# Mutating a minibinder against a DUF1203 domain-containing protein

The starting design is an 87-residue minibinder that lays three strands and their neighboring loops against its target, a DUF1203 domain-containing protein.

Target sequence: MTFQIHGLQLPQFQPLFSLDDIALNAIGALRMVADAPNSAPCRVSLADATPGERLLLLNHRHLDVPSSPYRGDGPIFVREAAEERVPAPGEIPDMLGRRLLSARVYDAAWMMLDADVVEGRDLAERLAAWFDDPGVTAIHLHTARRGCFMALASPARA

Starting binder sequence: QMWFAYQDPGIAVIVKVNVGQYGNGSPHVEIELTVVRRKEDPNVDFDALLKELQEELDDIEANASPEARELVQKAFQKFVDKVKAAQ

Predicted structure:
Amino acid sequence: MTFQIHGLQLPQFQPLFSLDDIALNAIGALRMVADAPNSAPCRVSLADATPGERLLLLNHRHLDVPSSPYRGDGPIFVREAAEERVPAPGEIPDMLGRRLLSARVYDAAWMMLDADVVEGRDLAERLAAWFDDPGVTAIHLHTARRGCFMALASPARA
Amino acid sequence: QMWFAYQDPGIAVIVKVNVGQYGNGSPHVEIELTVVRRKEDPNVDFDALLKELQEELDDIEANASPEARELVQKAFQKFVDKVKAAQ
Repeated sequence: MTFQIHGLQLPQFQPLFSLDDIALNAIGALRMVADAPNSAPCRVSLADATPGERLLLLNHRHLDVPSSPYRGDGPIFVREAAEERVPAPGEIPDMLGRRLLSARVYDAAWMMLDADVVEGRDLAERLAAWFDDPGVTAIHLHTARRGCFMALASPARA
Repeated sequence: QMWFAYQDPGIAVIVKVNVGQYGNGSPHVEIELTVVRRKEDPNVDFDALLKELQEELDDIEANASPEARELVQKAFQKFVDKVKAAQ
């Protein structure tokens, strides 16, 4: 069994880009500018912002299943200039490949079956191994240190 | 989850909609509204605002089950009633 990486869909964030700072702050978001390479991983484009790019930092509920105790939220970046990215089966975006990640493995009821800390360079092999178990239906990838949601992996046929 | 926003110089209304299911398949809907006044005396056309929000909710509901659509409409109608009563 192989895997596919999914980013977030852009339309859900589009209305936020035109808000002023007062309105953004009211929903716990803020506008920022990337100041270093590889420092602001966008969850829509699955790519780090380049320095000088405008971004939103906002709270996102990455697991929002009311019947799961693993419901969670946390900060994400979204580039204003983001375009949606659809990685091919088995493809690891460089944004993930260069980082130390926390992988959180779920069944169809969104109950956590397993978890581990994985080097991004090893991620493809680890995801393929986890999806060999048909009970594994989704894997969330977070940054290992700060714990921020990065991407979803799902099973895919080779 | 989906965000949408209505804004003019005097007010912004930001809406977050979550539509999903409990583990038993029952629909779950959550709507969060944030209202931001920017001016001391905003002349807000609430009928126009509510119409625009209804149109955005209709777009979000395009692929929702009939049961979830009904819950979204009921929740939105309760919001409309509260906004009109508070004026």

Binder W3, Q7, I14 and T34 pack against a largely hydrophobic target patch of L16, L19, A23, A26 and I27. Nearby, binder Y22, G23 and H28 meet the target loop at P66 and S67. Two salt bridges join binder E30 to target R61 and binder R38 to target D20.

All structures and binding changes here are computed predictions, unconfirmed by measurement. Each design is made from, and compared with, the best one so far, called the parent. Mutations always refer to binder residues.

## G20S, G23L and R38Y

G20, in strand 2, has no lasting target contact. In the loops, G23 hydrogen-bonds through its backbone to target S67, and R38 pairs with target D20.

These mutations yield a binder predicted to grip the target more firmly than the starting design, and it becomes the parent. Binder S20 hydrogen-bonds to the backbone of target D64 and packs against D64 and P66. Binder L23 rests on target S67 and A109, while Y38 hydrogen-bonds to target D20 and packs against D20 and I22. The added packing probably helps, though no single mutation can be credited.

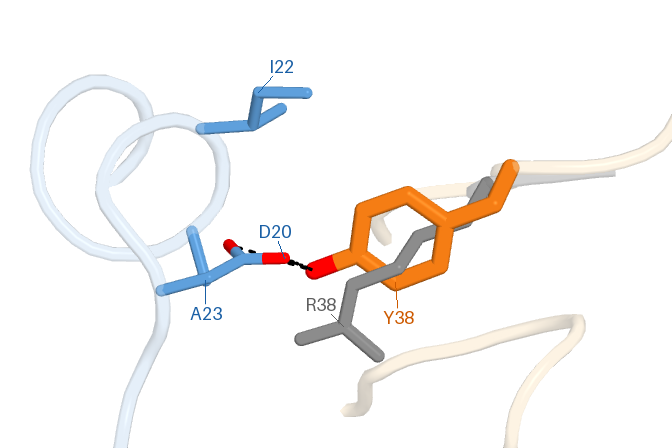
R38Y beside target D20, I22 and A23, with the old side chain gray, the new one orange and target residues blue. Here and below, any dashes link polar atoms that lie close in one sampled model; the description keeps to bonds found in a majority of the models.

## H28R and Y38K

H28, in strand 3, leans on target P66, and Y38 contacts target D20 and I22.

By the model's reckoning, this variant is about as good a binder as the parent, which stays. Binder K38 forms a salt bridge with target D20 but gives up the packing, and Q7 gains a hydrogen bond to that aspartate's backbone. Binder R28 still reaches target P66 but brings positive charge near target R61. Gains and losses may cancel.

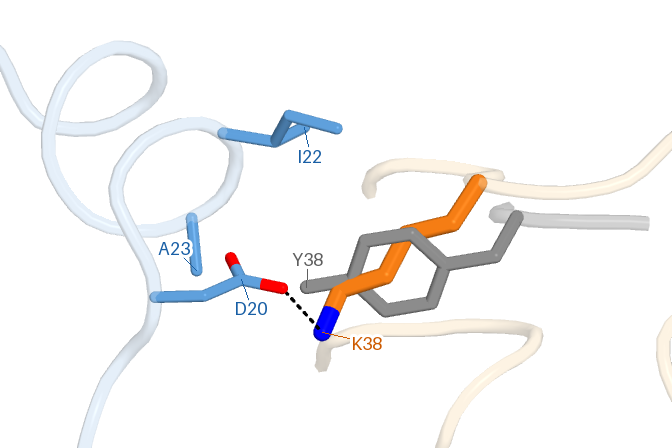
Y38K with target D20, I22 and A23.

## I14S, S20K and Y22W

All three positions lie in strand 2. I14 packs against target L19 and I27, S20 against target D64 and P66, and Y22 against target P66.

Engineered into the parent, the mutations greatly loosen predicted binding and are dropped. The model cannot place this binder reliably, so its contacts are unknown. Serine may leave the hydrophobic patch uncovered, or the larger lysine and tryptophan may crowd the target loop.

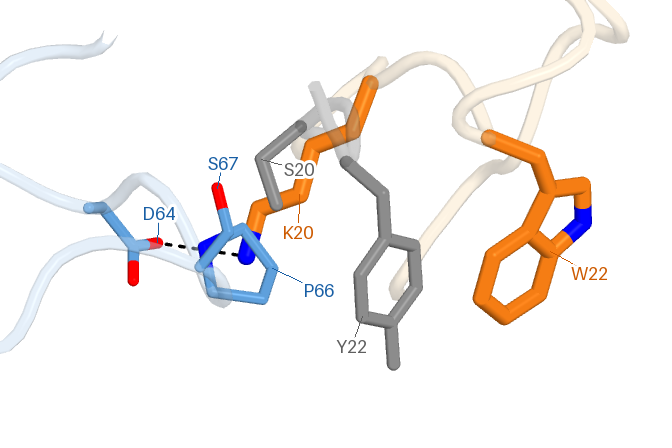
S20K and Y22W near target D64, P66 and S67.

## K16N, L23F and E30Q

K16, in strand 2, holds no steady contact. L23 sits against target S67 and A109, and E30, in strand 3, pairs with target R61.

Taken together, these mutations tend to worsen computed binding, so the parent is kept. Binder N16 remains unengaged, while F23 packs on target A109 and makes a backbone hydrogen bond to S67. Binder Q30 only hydrogen-bonds to target R61, and S20 stops packing on target D64. The lost charge pair is a plausible cost, despite new contacts from binder N18 and Y22.

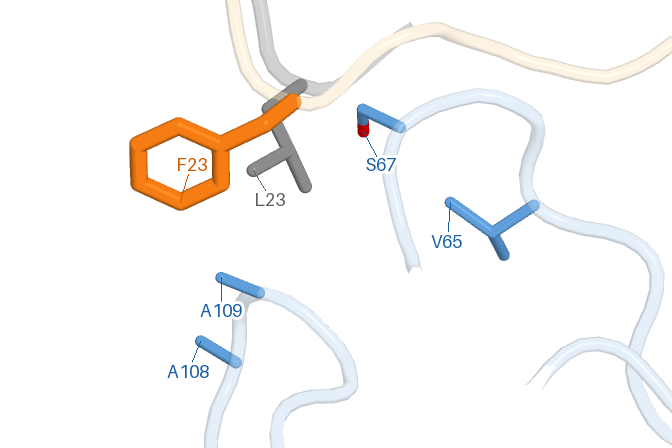
L23F among target V65, S67, A108 and A109.

## F4L, L23I and V36P

F4, in strand 1, grazes target P15, and V36, in strand 3, brushes target I22, A23 and A26. L23 packs against target S67 and A109.

The variant is predicted to be strongly affinity-lowering and is discarded. No trustworthy pose emerges. Proline lacks the backbone NH used in strand pairing, so V36P may disturb the sheet, although the other two mutations could also contribute.

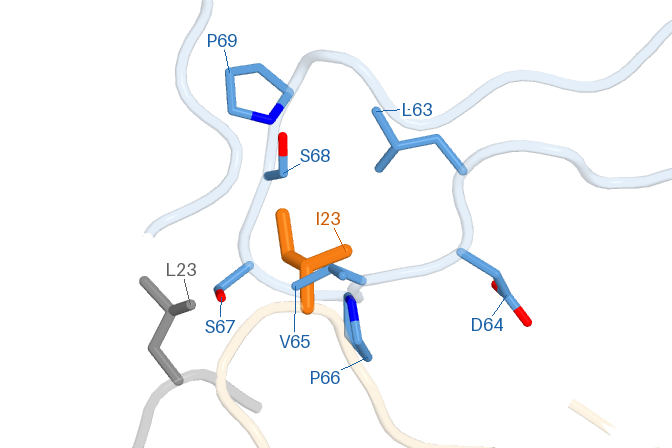
L23I overlaid on the parent's pose, beside the target stretch from L63 to P69.

## Q1S and W3M

Q1, at the binder's tip, hydrogen-bonds to the backbone of target R61. W3, in strand 1, covers target L16 and I27.

Set against the parent, the variant shows inferior modelled binding and is not kept. Binder S1 bonds to target Q12 instead, and M3 reaches target L16 but not I27. A slender methionine probably covers the patch less well than tryptophan's broad rings, and the lost backbone bond may add to the cost.

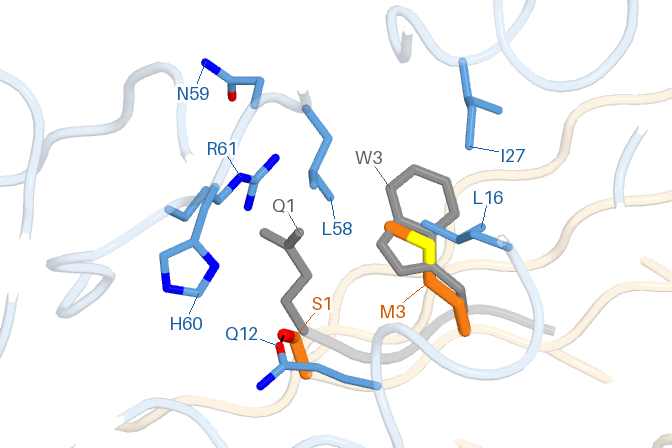
W3M and Q1S with target Q12, L16, I27 and L58 to R61.

## Y22D and Y38N

Y22 rests on target P66, while Y38 hydrogen-bonds to target D20 and packs against D20 and I22.

The pair yields a binder expected to grip the target far more firmly, and it becomes the parent. Neither new residue makes a lasting contact. Elsewhere, binder A5 now packs against target P15 and L19, and Q7 bonds to the backbone of target D20, while binder S20, L23 and H28 each lose a packing contact. The binder may settle more favorably on the helical patch, but the contacts do not clearly explain so large a gain.

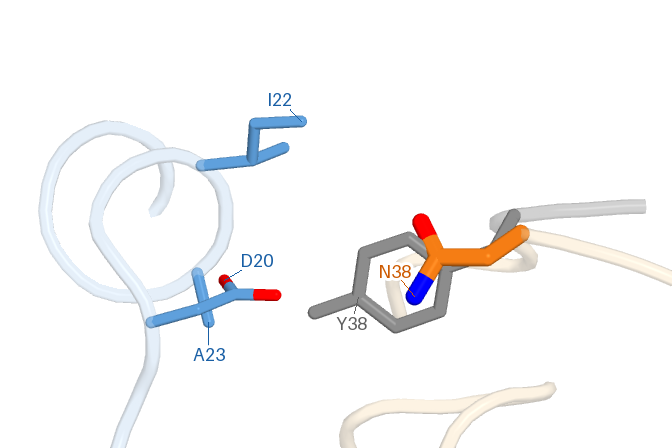
Y38N alongside target D20, I22 and A23.

## A12G and I14K

In strand 2, A12 lightly touches target A23, and I14 packs against target L19 and I27.

By the model's reckoning, this variant is a much weaker binder than the parent, which is retained. It has no dependable pose. Lysine would push a charge into the hydrophobic patch, and glycine may destabilize the strand; either could account for the result.

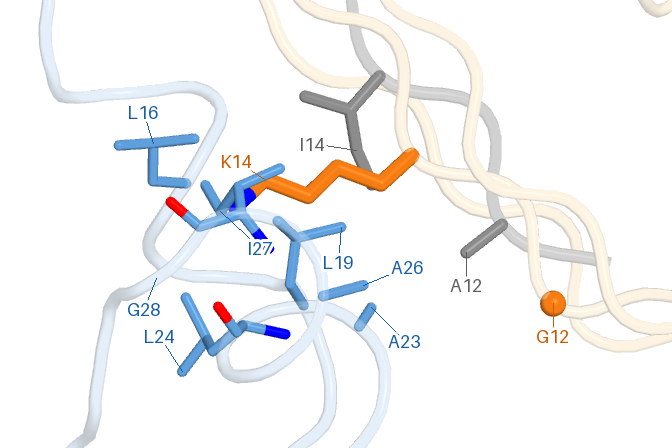
I14K and A12G laid onto the parent's pose, facing target L16, L19, A23 and I27.

## F4I and E30D

F4 only skims target P15, and E30 makes the salt bridge with target R61.

Built into the parent, these mutations loosen predicted binding sharply and are rejected. Binder D30 keeps the salt bridge, and I4 has no steady contact. Binder N18 loses its hydrogen bond to target D64, although D22, L23 and H28 gain packing. These shifts hardly explain the drop. The shorter acid may strain the pose, or phenylalanine may support the binder's own fold.

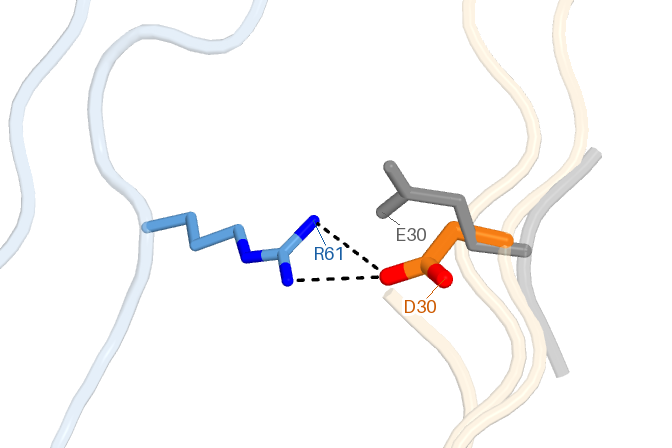
E30D next to target R61.

## Q21E, L23G and N38Y

Q21, in strand 2, just reaches target P66. L23 packs against target S67, and N38 has no regular partner.

This combination tends to worsen computed binding greatly, so the parent stands. Binder Y38 recovers its contacts with target D20 and I22, and W3 gains a backbone hydrogen bond with target Q12. Binder G23 bonds to target S67 but has no side chain to pack, and E21 only brushes target V65 and P66. The missing leucine, or added negative charge near target D64, may outweigh the gains.

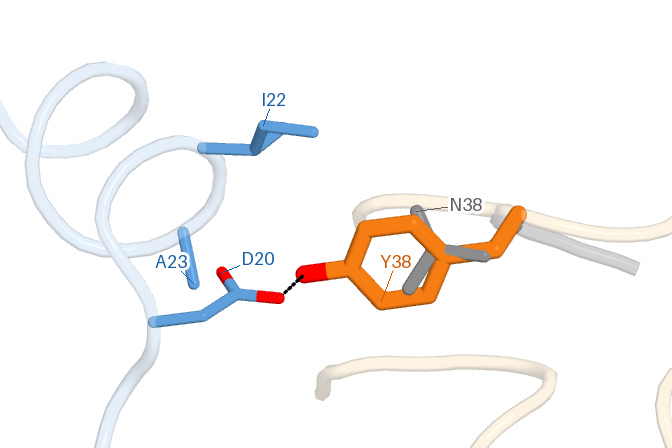
N38Y with target D20, I22 and A23.

## Q1D and Q7Y

Q1 hydrogen-bonds to target H60 and packs against R61. Q7, in strand 1, lies against target D20 and hydrogen-bonds to both its backbone and its side chain.

The variant is classed by prediction as strongly affinity-lowering and is set aside. Its position on the target is too uncertain to read contacts from. Tyrosine may be too bulky to reproduce glutamine's bonds, and aspartate is shorter and cannot donate a side-chain hydrogen bond.

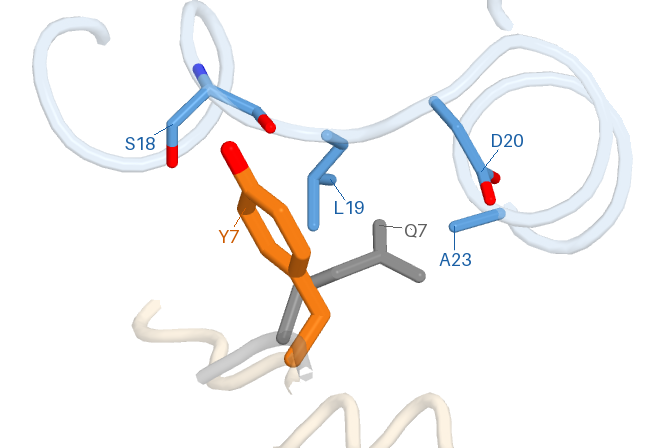
Q7Y superimposed on the parent's pose, near target S18, L19, D20 and A23.

## G10Y and N38Y

G10 and N38 both sit in loops, and neither holds a steady target contact.

Compared with the parent, the variant shows superior predicted binding and takes its place. Binder Y38 again hydrogen-bonds to target D20 and packs against D20 and I22, while Y10 finds no lasting partner. Binder H28 regains target P66, and L23 shifts from target S67 to A109. Y38 is the more visible contributor, but it also appears in the much weaker-predicted Q21E, L23G and N38Y design, and an indirect effect of Y10 remains possible.

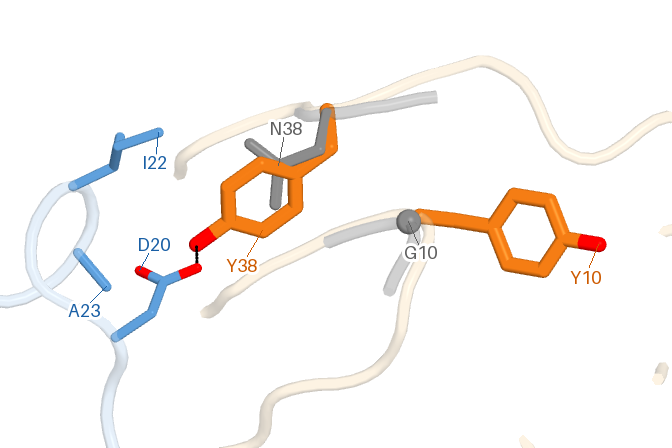
N38Y and G10Y, with target D20, I22 and A23 drawn.

## D22Y and N24D

D22 makes only glancing contact with target P66 and S67, and N24, in the adjoining loop, has no steady contact.

These mutations yield a binder predicted to grip the target about as firmly as the parent, which stays. Binder Y22 packs on target P66, and D24 remains unengaged. Binder M2 loses target Q12, and N18 loses target D64, perhaps offsetting the new packing. Aspartate at binder position 22 therefore seems dispensable, at least alongside D24.

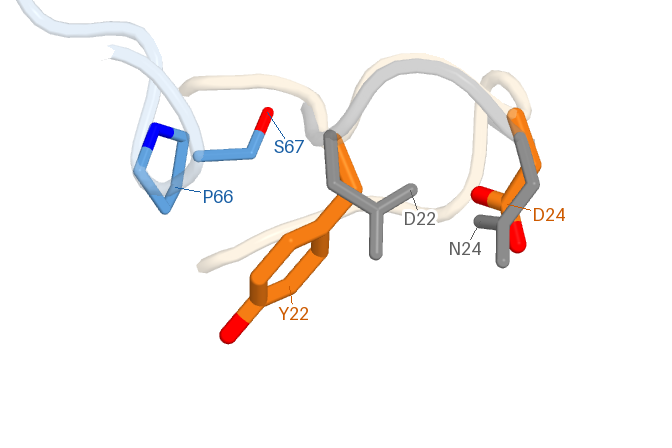
D22Y and N24D near target P66 and S67.

## I14M and Y38F

I14 sits against target L19 and I27, and Y38 engages target D20 and I22.

By the model's reckoning, the variant binds far more weakly than the parent, and it is dropped. No credible pose is found. Phenylalanine lacks the hydroxyl that can bond to target D20, but the N38 parent manages without that bond. Suspicion thus leans toward methionine, which is hydrophobic but lacks isoleucine's compact, branched shape.

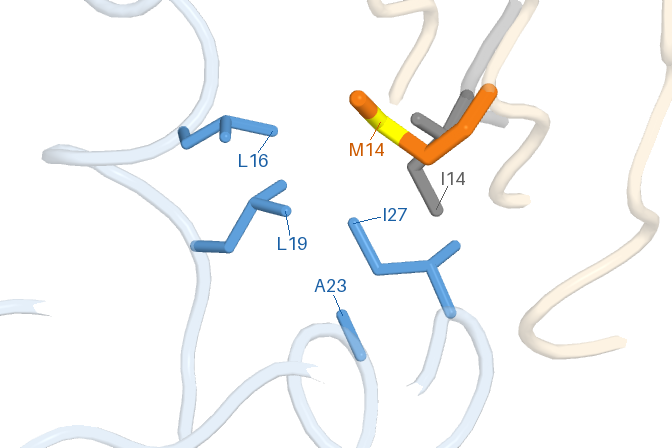
I14M facing target L16, L19, A23 and I27.

## T34V and Y38A

T34, in strand 3, packs against target A26 and I27. Y38 hydrogen-bonds to target D20 and also touches I22.

Introduced into the parent, the mutations loosen modelled binding and are not carried forward. Binder V34 keeps threonine's contacts, A38 has no steady partner, and L23 moves from target A109 to S67. The loss of tyrosine's contacts is the likeliest cost, though a role for threonine's hydroxyl is not excluded.

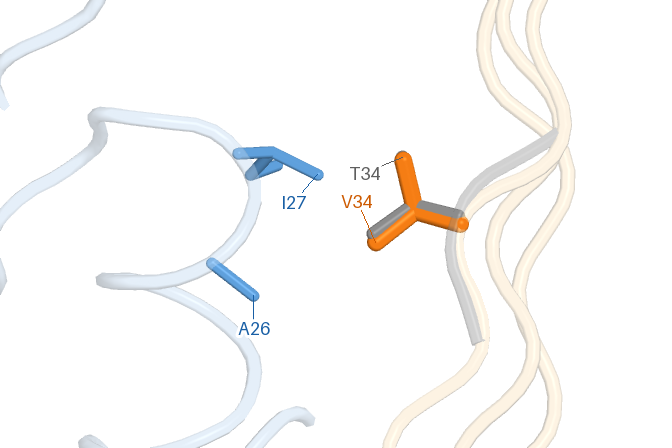
T34V against target A26 and I27.

## The best design and what the target wants

The best design comes from the G10Y and N38Y step. Relative to the start it carries G10Y, G20S, Y22D, G23L and R38Y, and it is predicted to bind far better, with a confidently modelled interface.

Final binder sequence: QMWFAYQDPYIAVIVKVNVSQDLNGSPHVEIELTVVRYKEDPNVDFDALLKELQEELDDIEANASPEARELVQKAFQKFVDKVKAAQ

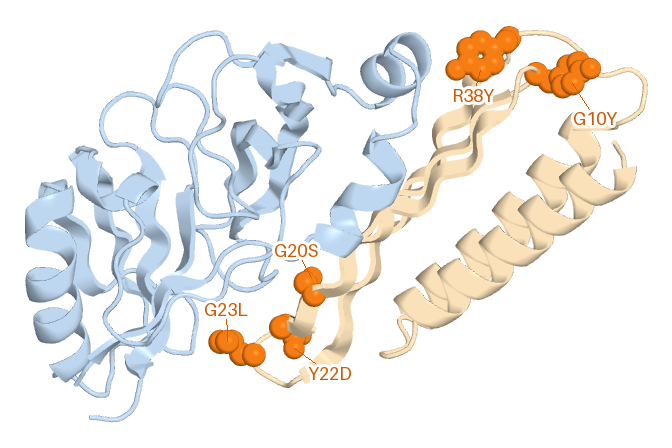
The whole final complex, with the target pale blue, the binder pale orange and side chains that differ from the start as orange spheres.

Because mutations come in groups, lessons about single positions are inferences. The predictions favor close nonpolar packing on target P15, L16, L19, A26 and I27, supplied by a broad aromatic at binder position 3, a small residue at 5, isoleucine at 14 and threonine at 34.

Around that patch, they favor binder Q1 bonding to target H60 and R61, Q7 to the backbone of target D20, and N18 to target D64, with the full-length acid E30 pairing with target R61. Near the target's D64 to S67 loop and A109, they favor a small serine at binder position 20 and leucine at 23, while 22 accepts aspartate or tyrosine. Tyrosine at 38 offers both a hydrogen bond to target D20 and packing on I22, although lysine and asparagine also appear in designs predicted to hold or improve binding.

The predictions argue against replacing binder I14, F4 or either glutamine at 1 and 7, shrinking W3, shortening or neutralizing E30, and putting proline in strand 3.